Engineer: This site poses a mixed problem. Helices of the target offer a greasy surface of leucine, valine and alanine, but arginines ring it, and nearby loops add acidic residues and a tryptophan. A binder has to cover the grease while giving those charges suitable partners. The target is the Fe/B12 periplasmic-binding domain-containing protein from an Actinomycetota bacterium.
Target sequence: MAPEVWTLSELPGRVTLLAVALGVPQAGERLIALSQAAIDEALKNIGKASAILRVAFLYVRGTASVYLLGGSGSGADEIVAAAGGVDVGALNGLAAFTPLTAEAIVQADPDVLLVMTRGLESVGGIDGLLALPGVSSTRAATTRAVIAVDDDLLLSFGPRTGALIERLAEILRSFSSDA
Starting minibinder, 64 residues: PPFPDLSPEELEERIEALFERSRRGLGSRSEDEDLAELRRIIEAAQAQRYDPFALLERVERRQR

This is the structural model for those sequences.
């Protein structure tokens, strides 16, 4: 029972299988090439930051009482790495999604919190997010370093992923400059 | 994307249209049109967290 998340590393394989099954293998090859080219171009446009920021992906649905810390395989870990940061959950050896506890987030002590827009709304915006147990004690909370990405974009991989990586890298650089 | 809120039935219809068009080899369809439709299907499925392979399987069963 694999999760329904299409990660960056899975993209070429899944697009190929679907395109072949639909009888459009050449379109599939082009879609993969376009997606990879956009990512490669984004990587060429990303400047070297003075520091590698530690990013915590928080998957939150306050109305459903869901509070998860992302780790290796969440999909956000690959995007953060491509943008020049490091996913703290993956750095700490956590699985794709684990319960967000005060102990876990304080130990991780991220520089930046990454959330999806509707998730952020569900907890009452930035103030509500930063009030979650343990989060207020992190460096990210001290500087209010929160990045919100549209729900349709962050965990949906394809040709728009390059633009996401580039935008995320710009934002991470802005937090580095402020330090 | 243009189709983030498609129903499962609407998504299936788009899959079926692409499948039928490709099978028939309709001469007016270009690779650019196939690319655009494949992209729409993938983006819509991802946005709604549907498994496009399961939808395709249902389409294929109907065409026996």
């Amino acid at each position: 029972m694999a999760p329904e998340v299409w990660t960056l590393s899975e993209l070429p394989g899944r697009v190929t299988l679907l395109a072949v099954a639909l009888g459009v293998p050449q379109a599939g090859e082009r879609l993969i090439a376009l997606s990879q080219a956009a990512i490669d171009e984004a990587l060429k446009n990303i400047g070297k930051a003075s520091a590698i920021l530690r990013v915590a992906f928080l998957y939150v649905r306050g109305t459903a009482s869901v509070y998860l810390l992302g780790g290796s395989g969440s999909g956000a870990d690959e995007i953060v790495a491509a943008a020049g940061g490091v996913d703290v959950g993956a750095l700490n050896g956590l699985a794709a999604f684990t319960p967000l506890t005060a102990e876990a987030i304080v130990q991780a002590d991220p520089d930046v919190l990454l959330v999806m827009t509707r998730g952020l709304e569900s907890v009452g915006g930035i103030d509500g997010l930063l009030a979650l147990p343990g989060v207020s004690s992190t460096r990210a909370a001290t500087t209010r370093a929160v990045i919100a990405v549209d729900d349709d974009l962050l965990l949906s991989f394809g040709p728009r992923t390059g633009a996401l990586i580039e935008r995320l890298a710009e934002i991470l650089r802005s937090f580095s400059s402020d330090a | 994307p243009p189709f983030p809120d498609l129903s499962p039935e609407e998504l299936e219809e788009r899959i079926e249209a692409l499948f039928e068009r490709s099978r028939r080899g309709l001469g007016s369809r270009s690779e650019d049109e196939d690319l655009a439709e494949l992209r729409r299907i993938i983006e819509a499925a991802q946005a709604q967290r549907y498994d496009p392979f399961a939808l395709l399987e249902r389409v294929e069963r109907r065409q026996r």

Analyst: That minibinder is the first current lead. Its helix 2 lies across the greasy patch, with helices 1 and 3 alongside. The structures and the verdicts on binding are all computed, from how a structure prediction model scores each interface; none is measured.

Engineer: The first design carries four mutations. In helix 1, Ser22 to Thr replaces a side chain that hydrogen-bonds to the backbone of the target's Gly23. In helix 2, Leu38 to Phe alters a contact with the target's Ala19, Ala27 and Leu31, and Arg39 to Leu one with Leu31 and Pro159. In helix 3, Phe53 to Tyr changes a ring resting on Leu17 and Leu18. What happens?

Analyst: Together they are predicted to weaken binding. The model finds no reliable placement, so there are no new contacts to read. The larger Phe38 may fit poorly, but the four effects can't be separated. The starting design stays the current lead.

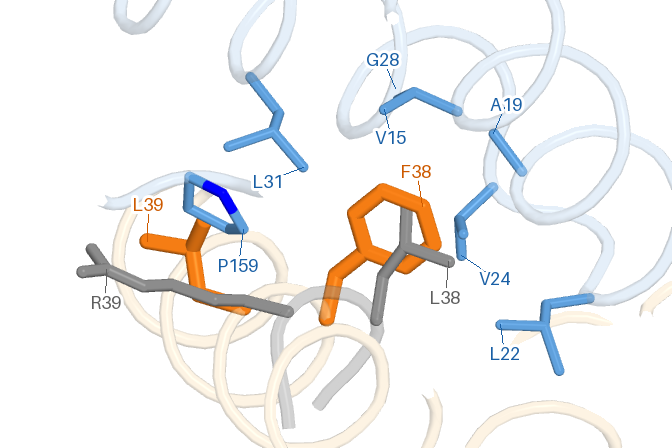
Leu38 to Phe and Arg39 to Leu, with old side chains gray, new ones orange, and target residues including Ala19, Leu31 and Pro159 blue. Each close-up shows one of several predicted models, with close polar atoms joined by dashes; the description keeps to bonds found in a majority of the models.

Engineer: Take Leu38 alone, then: Leu38 to Ile, against the same target Ala19, Ala27 and Leu31.

Analyst: This single mutation is predicted to be very harmful, and the binder's position becomes uncertain. Ile is as greasy as Leu and the same size, so greasiness alone isn't enough here; side-chain shape probably matters. The current lead is unchanged.

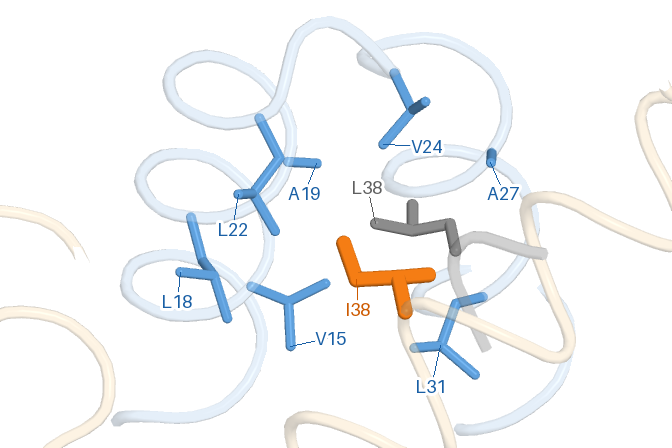
Leu38 to Ile, with target residues including Ala19, Ala27 and Leu31.

Engineer: The next design keeps Leu38 to Ile and adds three mutations. Pro4 to Met is in a loop with no steady target contact. Ile15 to Leu is in helix 1, only grazing the target's Leu22. Asp51 to Val removes a loop acid sitting near the target's Glu4, a like charge.

Analyst: Binding is again predicted to weaken greatly, without a dependable pose. Ile38 is damaging by itself, so it may account for much of this. Whatever relief comes from removing Asp51's charge, the set doesn't recover. The lead stands.

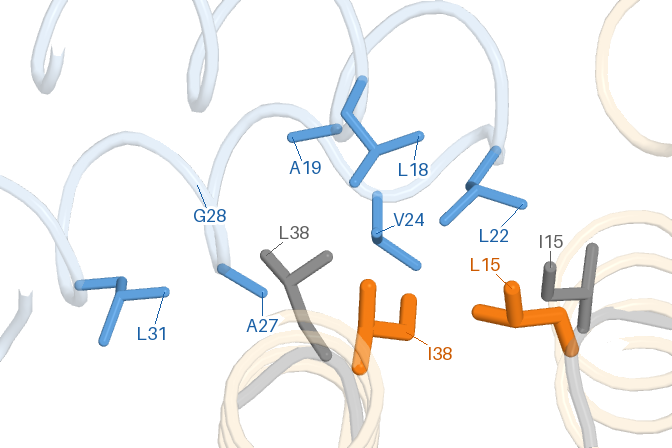
Leu38 to Ile and Ile15 to Leu, laid onto the earlier design's pose, near target residues including Leu22, Ala27 and Leu31.

Engineer: Now more aromatic side chains: Pro4 to Tyr, Ile15 to Phe and Phe53 to Tyr. The fourth mutation, Gln46 to Leu in helix 2, replaces a polar side chain lightly touching the target's Trp6, Ser156 and Phe157. Pro4 has no steady contact, Ile15 grazes Leu22, and Phe53 covers Leu17 and Leu18.

Analyst: The combination is predicted to be very harmful, and no trustworthy interface emerges. Leu46 gives up polarity beside the target's loop, a possible cost, though the blame can't be assigned. The lead is kept.

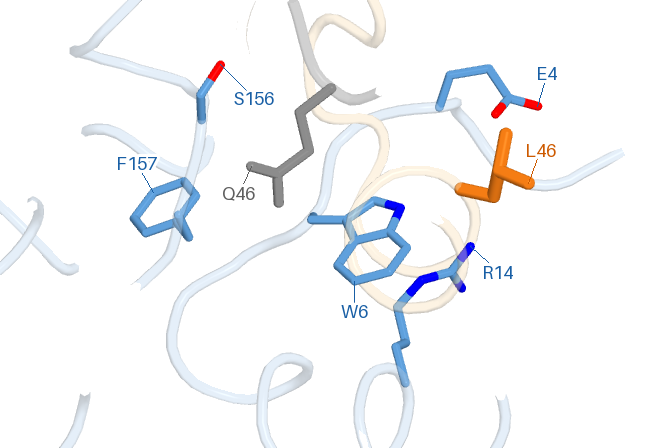
Gln46 to Leu, laid onto the earlier design's pose, near the target's Trp6, Ser156 and Phe157.

Engineer: Next come Pro1 to Asp, at a loop position without steady contact; Glu31 to His, in helix 2 against the target's Gln26; Arg49 to Phe, in a loop near Glu4 and Leu155; and Phe53 to Pro, where the ring meets Leu17 and Leu18.

Analyst: A large loss of binding is predicted, and the new contacts can't be resolved. Pro53 lacks the aromatic ring that covers the two leucines, which is one plausible cause among four mutations. The current lead remains.

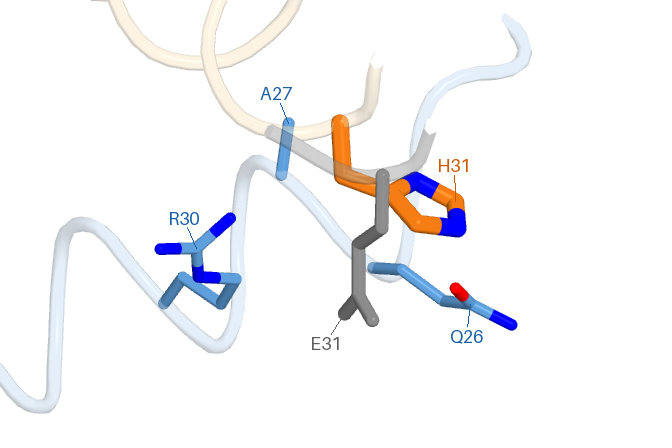
Glu31 to His, near the target's Gln26, Ala27 and Arg30.

Engineer: This design has Asp34 to Glu, in helix 2 beside the target's Val24; Arg39 to His, against Leu31 and Pro159; Leu56 to Glu, in helix 3 on Ala21 and Leu22; and Glu60 to Leu, just brushing Ala21.

Analyst: As a set, these are predicted to be harmful. The model doesn't commit to a pose. Glu56 puts a charge where a greasy side chain met greasy neighbors, a likely penalty, but the other three could contribute. The lead doesn't change.

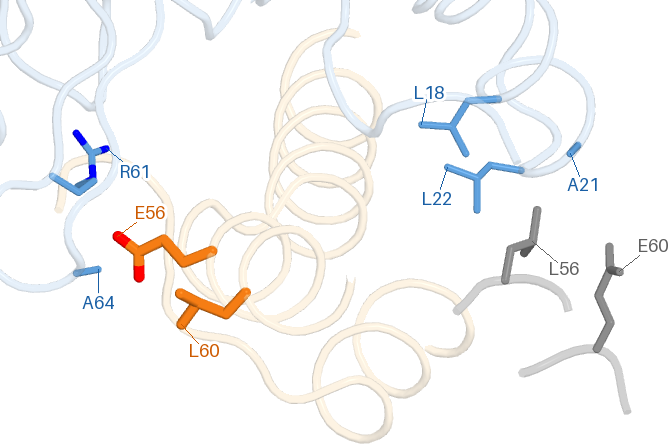
Leu56 to Glu and Glu60 to Leu, laid onto the earlier design's pose, near target residues including Ala21 and Leu22.

Engineer: Four more: Phe19 to Ile, in helix 1 on the target's Leu22; Asp34 to Tyr, by Val24; Leu35 to Tyr, on Ala27, Arg30 and Leu31; and Glu43 to Pro, which replaces a salt-bridge partner of Arg160. The last three are in helix 2.

Analyst: Binding is predicted to weaken greatly, and the interface can't be placed with confidence. Pro43 cannot supply the negative charge that pairs with Arg160, so that loss probably hurts. The shares of the others are unknown. The starting design is still the lead.

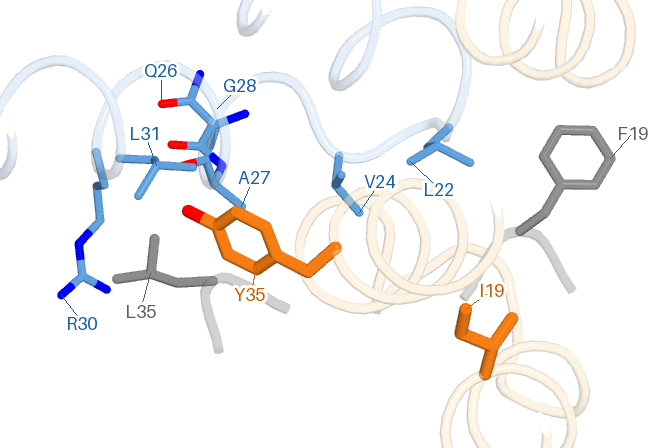
Leu35 to Tyr and Phe19 to Ile, laid onto the earlier design's pose, near target residues including Leu22, Arg30 and Leu31.

Engineer: Phe19 again, but alone and kept aromatic: Phe19 to Tyr. The old ring rests on the target's Leu22.

Analyst: This mutation is predicted to be helpful, and the design becomes the current lead. Tyr19 touches Ala21 and Leu22 only lightly, while the binder's Phe53 gains Trp6 and Ser22 loses its hydrogen bond to Gly23's backbone. Tyr keeps a ring and adds polarity, but these contacts don't really explain the gain.

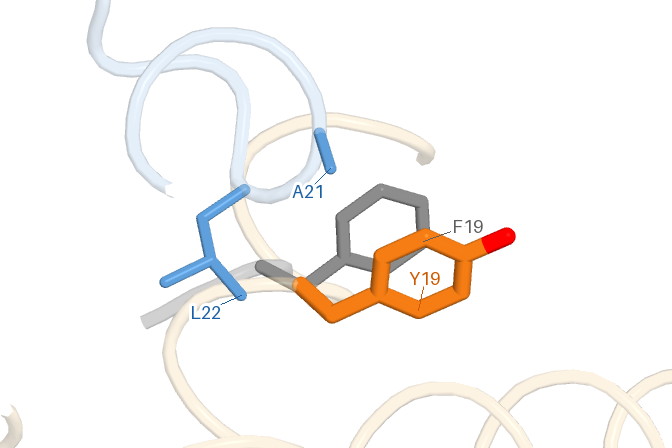
Phe19 to Tyr, near the target's Ala21 and Leu22.

Engineer: On that lead, Pro4 to Tyr is tried by itself. Pro4 still has no steady target contact.

Analyst: It is predicted to be harmless, with binding essentially unchanged. Tyr4 finds no steady partner either, which fits the flat result. Elsewhere, Tyr19 gains contact with Leu22 while the binder's Pro2 loses Arg160. The lead with Pro4 is retained.

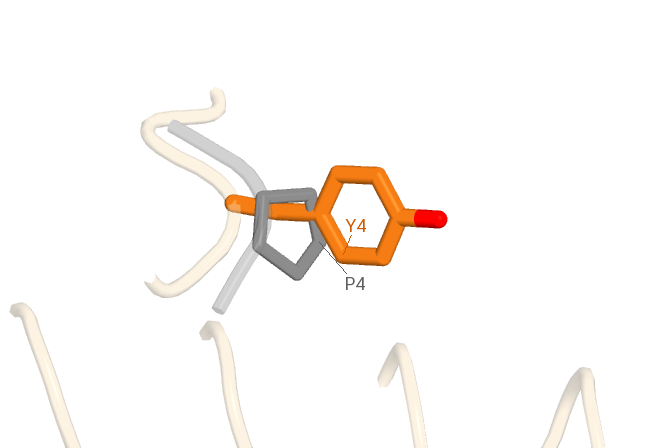
Pro4 to Tyr, with no target residue close enough to be drawn.

Engineer: Next, Phe3 to Asn, in a loop against the target's Asp152 and Arg160, joins three helix 2 mutations. Leu38 to Trp replaces a contact with Ala19, Val24, Ala27 and Leu31. Arg39 to Gly removes a side chain on Leu31 and Pro159 that also sits near the like-charged Arg160. Gln46 to Ile replaces one touching Ser156 and hydrogen-bonded to Phe157's backbone.

Analyst: The set is predicted to weaken binding, and the binder shifts. Ile46 gains Trp6, Arg14, Val15 and Leu18, but it can't make Gln46's side-chain hydrogen bond. Trp38 reaches Leu22, Val24 and Ala27, while Asn3 and Gly39 make only slight contacts. New greasy contact evidently doesn't repay the combined losses. The lead holds.

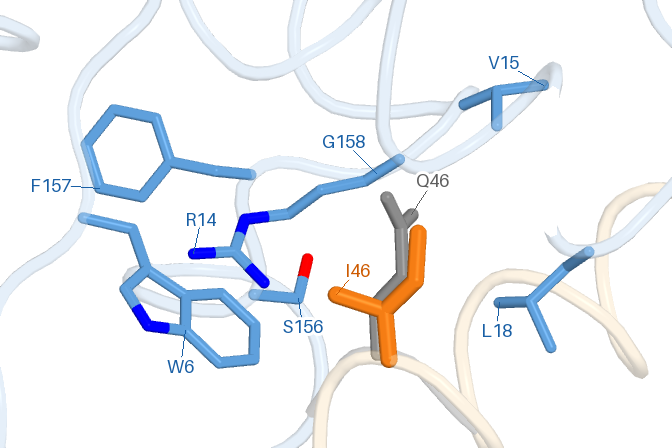
Gln46 to Ile, with the old binder laid onto the new pose, near target residues including Trp6, Val15 and Phe157.

Engineer: Then Leu38 to Lys, at the same greasy patch; Arg49 to Trp, in a loop near the like-charged Arg61; Asp51 to Leu, near Glu4; and Phe53 to Tyr, where the ring now covers the target's Trp6, Leu17 and Leu18.

Analyst: The prediction is a severe loss, with no stable arrangement to inspect. Lys38 brings a positive charge to a greasy patch, a likely problem, though three other mutations come with it. Nothing is carried forward.

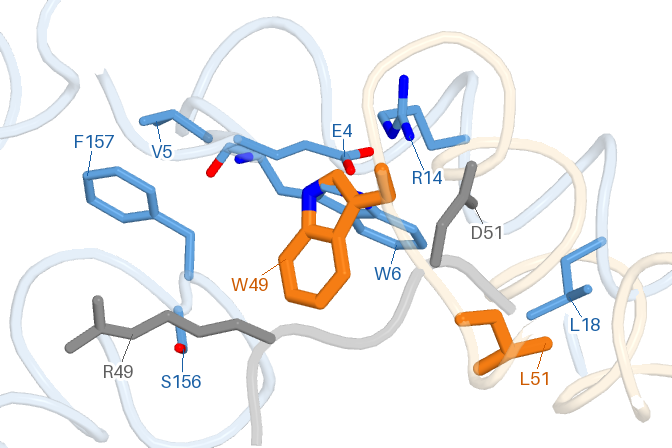
Arg49 to Trp and Asp51 to Leu, laid onto the earlier design's pose, near target residues including Glu4 and Trp6.

Engineer: A quieter set: Phe3 to Asp, at Asp152 and Arg160; Ser22 to Gly, losing a side chain that hydrogen-bonds to Leu22's backbone and touches Gly23; Glu31 to Asp, against Gln26; and Glu60 to Gln, in helix 3 without steady contact.

Analyst: Overall, this is predicted to be harmless: binding comes out about the same. Asp3 has no steady contact, and Gly22, Asp31 and Gln60 make only light ones. Asp31 keeps its negative charge near Arg30, which may help it pass. Small effects could also be canceling out. The lead stays as it was.

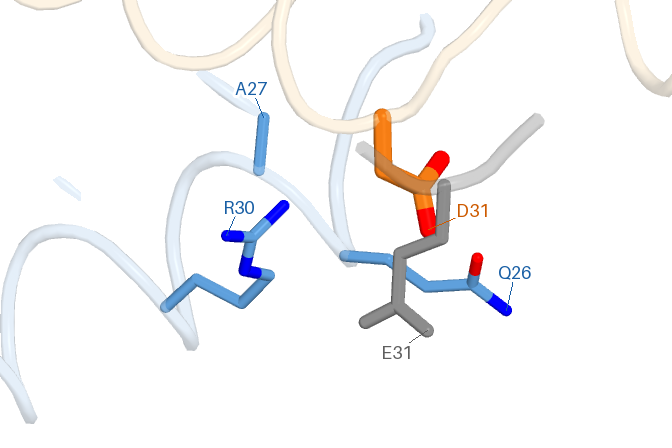
Glu31 to Asp, near the target's Gln26, Ala27 and Arg30.

Engineer: Arg23 to His stands alone in helix 1, where Arg23 has no steady target contact.

Analyst: Binding is predicted to stay level. His23 settles against the target's Leu22, but Pro2 loses Arg160, so one modest contact replaces another. The lead keeps Arg23.

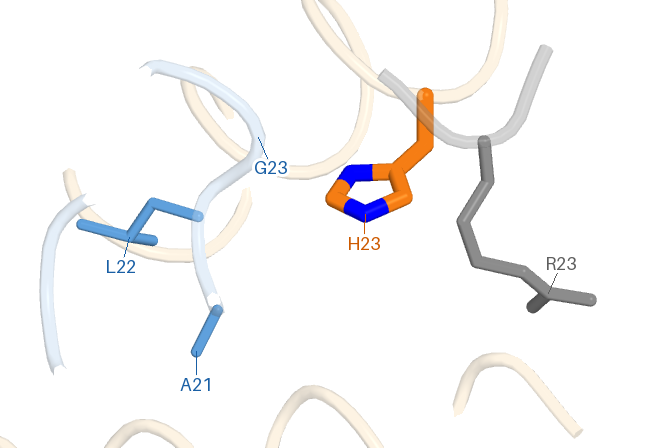
Arg23 to His, near the target's Ala21, Leu22 and Gly23.

Engineer: Now Pro4 to Tyr and Arg23 to His come together with two mutations late in helix 2: Ala47 to Val, where Ala47 touches the target's Asp152, and Gln48 to Asn. Pro4, Arg23 and Gln48 have no steady contacts.

Analyst: The set is predicted to strengthen binding greatly, and all four mutations enter the new current lead. The binder shifts. Tyr4 now meets Arg118 and Asp151, Val47 touches Met116 and Asp151 while its backbone hydrogen-bonds to Tyr59 and Arg61, and Asn48 hydrogen-bonds to Arg61. Glu31 also gains a salt bridge with Arg30. Since Tyr4 and His23 are each neutral alone, the gain probably needs Val47, Asn48 or the combination; the predictions don't say which.

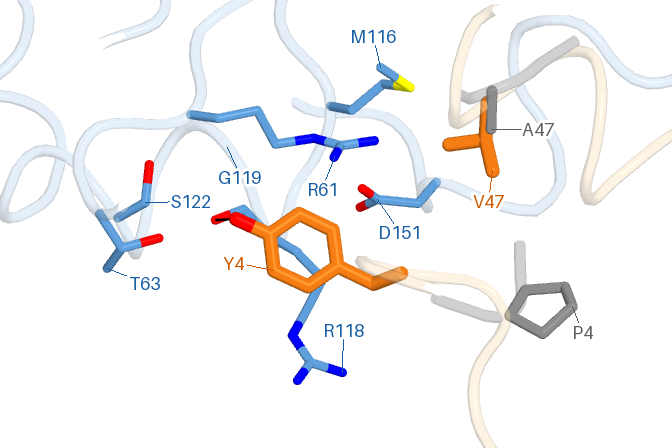
Ala47 to Val and Pro4 to Tyr, with the old binder laid onto the new pose, near target residues including Arg61, Met116, Arg118 and Asp151.

Engineer: On this lead, Asp51 to Met is tested alone. Asp51 makes only slight contact with the target's Ala2.

Analyst: It is predicted to be very harmful. Met51 does touch Glu4, and Arg49 gains Leu68. But Glu43 loses its salt bridge with Arg160, and Gln46 loses Val5 and its hydrogen bond to Trp6's backbone. Those polar losses plausibly outweigh the added contact. The lead keeps Asp51.

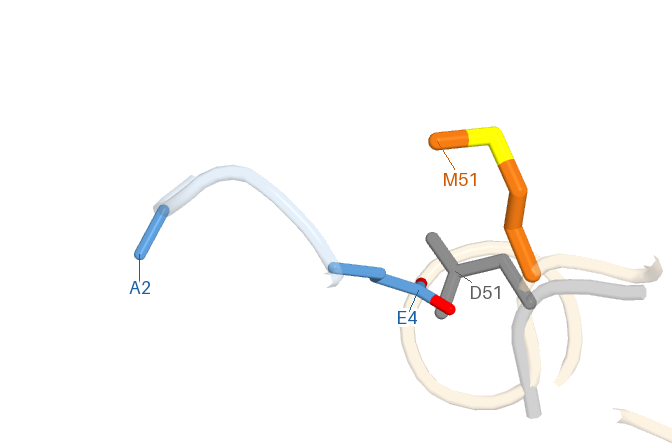
Asp51 to Met, near the target's Ala2 and Glu4.

Engineer: Four together: His23 to Ser, lightly touching Leu22 and Gly23; Asp32 to Tyr, removing a salt bridge with Arg30; Ile42 to Tyr, on Val15; and Arg49 to Ile, where Arg49 now contacts Glu4, Val5, Tyr59 and Phe97 and forms a salt bridge with Glu4.

Analyst: Binding is predicted to weaken greatly, and the pose is unreliable. Neither Tyr32 nor Ile49 carries the charge needed for the old salt bridges, a likely part of the loss. The lead is unchanged.

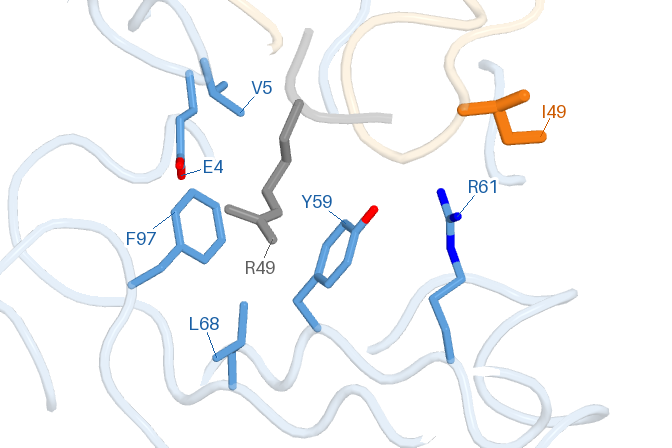
Arg49 to Ile, laid onto the earlier design's pose, near target residues including Glu4, Val5, Tyr59 and Phe97.

Engineer: Last, Pro52 to Val, at the start of helix 3, where Pro52 touches the target's Trp6 and Leu18.

Analyst: This one is predicted to be very harmful. Val52 keeps both contacts, and Leu38 and Ile42 even gain some. Glu43 loses Ser156, Gln46 its hydrogen bond to Leu155's backbone, and Val47 its backbone bond to Arg61. The direct contacts don't explain so large a drop; Pro52's rigidity may matter.

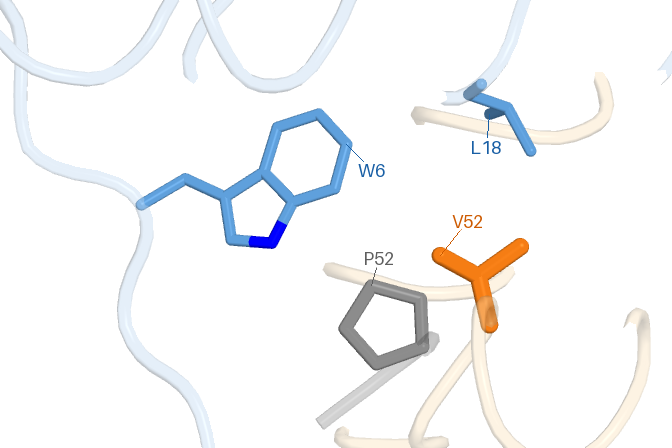
Pro52 to Val, near the target's Trp6 and Leu18.

Engineer: Which design finishes as the overall best?

Analyst: The one with Phe19 to Tyr, Pro4 to Tyr, Arg23 to His, Ala47 to Val and Gln48 to Asn. Its predicted binding is far stronger than the starting design's, with a confidently modelled interface. Whether it really binds is unknown.
Final design: PPFYDLSPEELEERIEALYERSHRGLGSRSEDEDLAELRRIIEAAQVNRYDPFALLERVERRQR

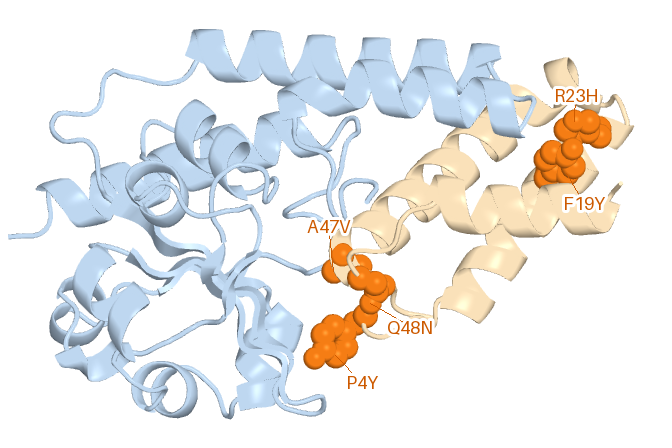
The whole final complex, with the target pale blue, the binder pale orange, and side chains that differ from the start shown as orange spheres.

Engineer: So what does this target want from a binder?

Analyst: The predictions favor a greasy core with charged and polar partners around it. Leu38 is the clearest core position: Ile fails alone, and Phe, Trp and Lys all sit in losing sets. Leu35, Ile42, Phe53 and Leu56 also cover greasy target residues, and keeping them is the cautious choice, though their replacements were tested only in groups. At position 19, Tyr is favored over Phe.

Around that core, acids at 31, 32 and 43 suit the target's Arg30 and Arg160, and Arg49 suits Glu4. Gln46 offers hydrogen bonds to loop backbone that Leu or Ile can't make. Val47 and Asn48 belong to the strongest set, near Met116 and Arg61, but their separate value is open.

Avoid replacing Asp51 with Met or Pro52 with Val; each is strongly disfavored alone, despite keeping or gaining direct contact. Be wary, too, of putting charge into the greasy patch or giving up a salt bridge for more grease. Counting contacts at the mutated residue isn't enough: the rest of the interface has to hold as well.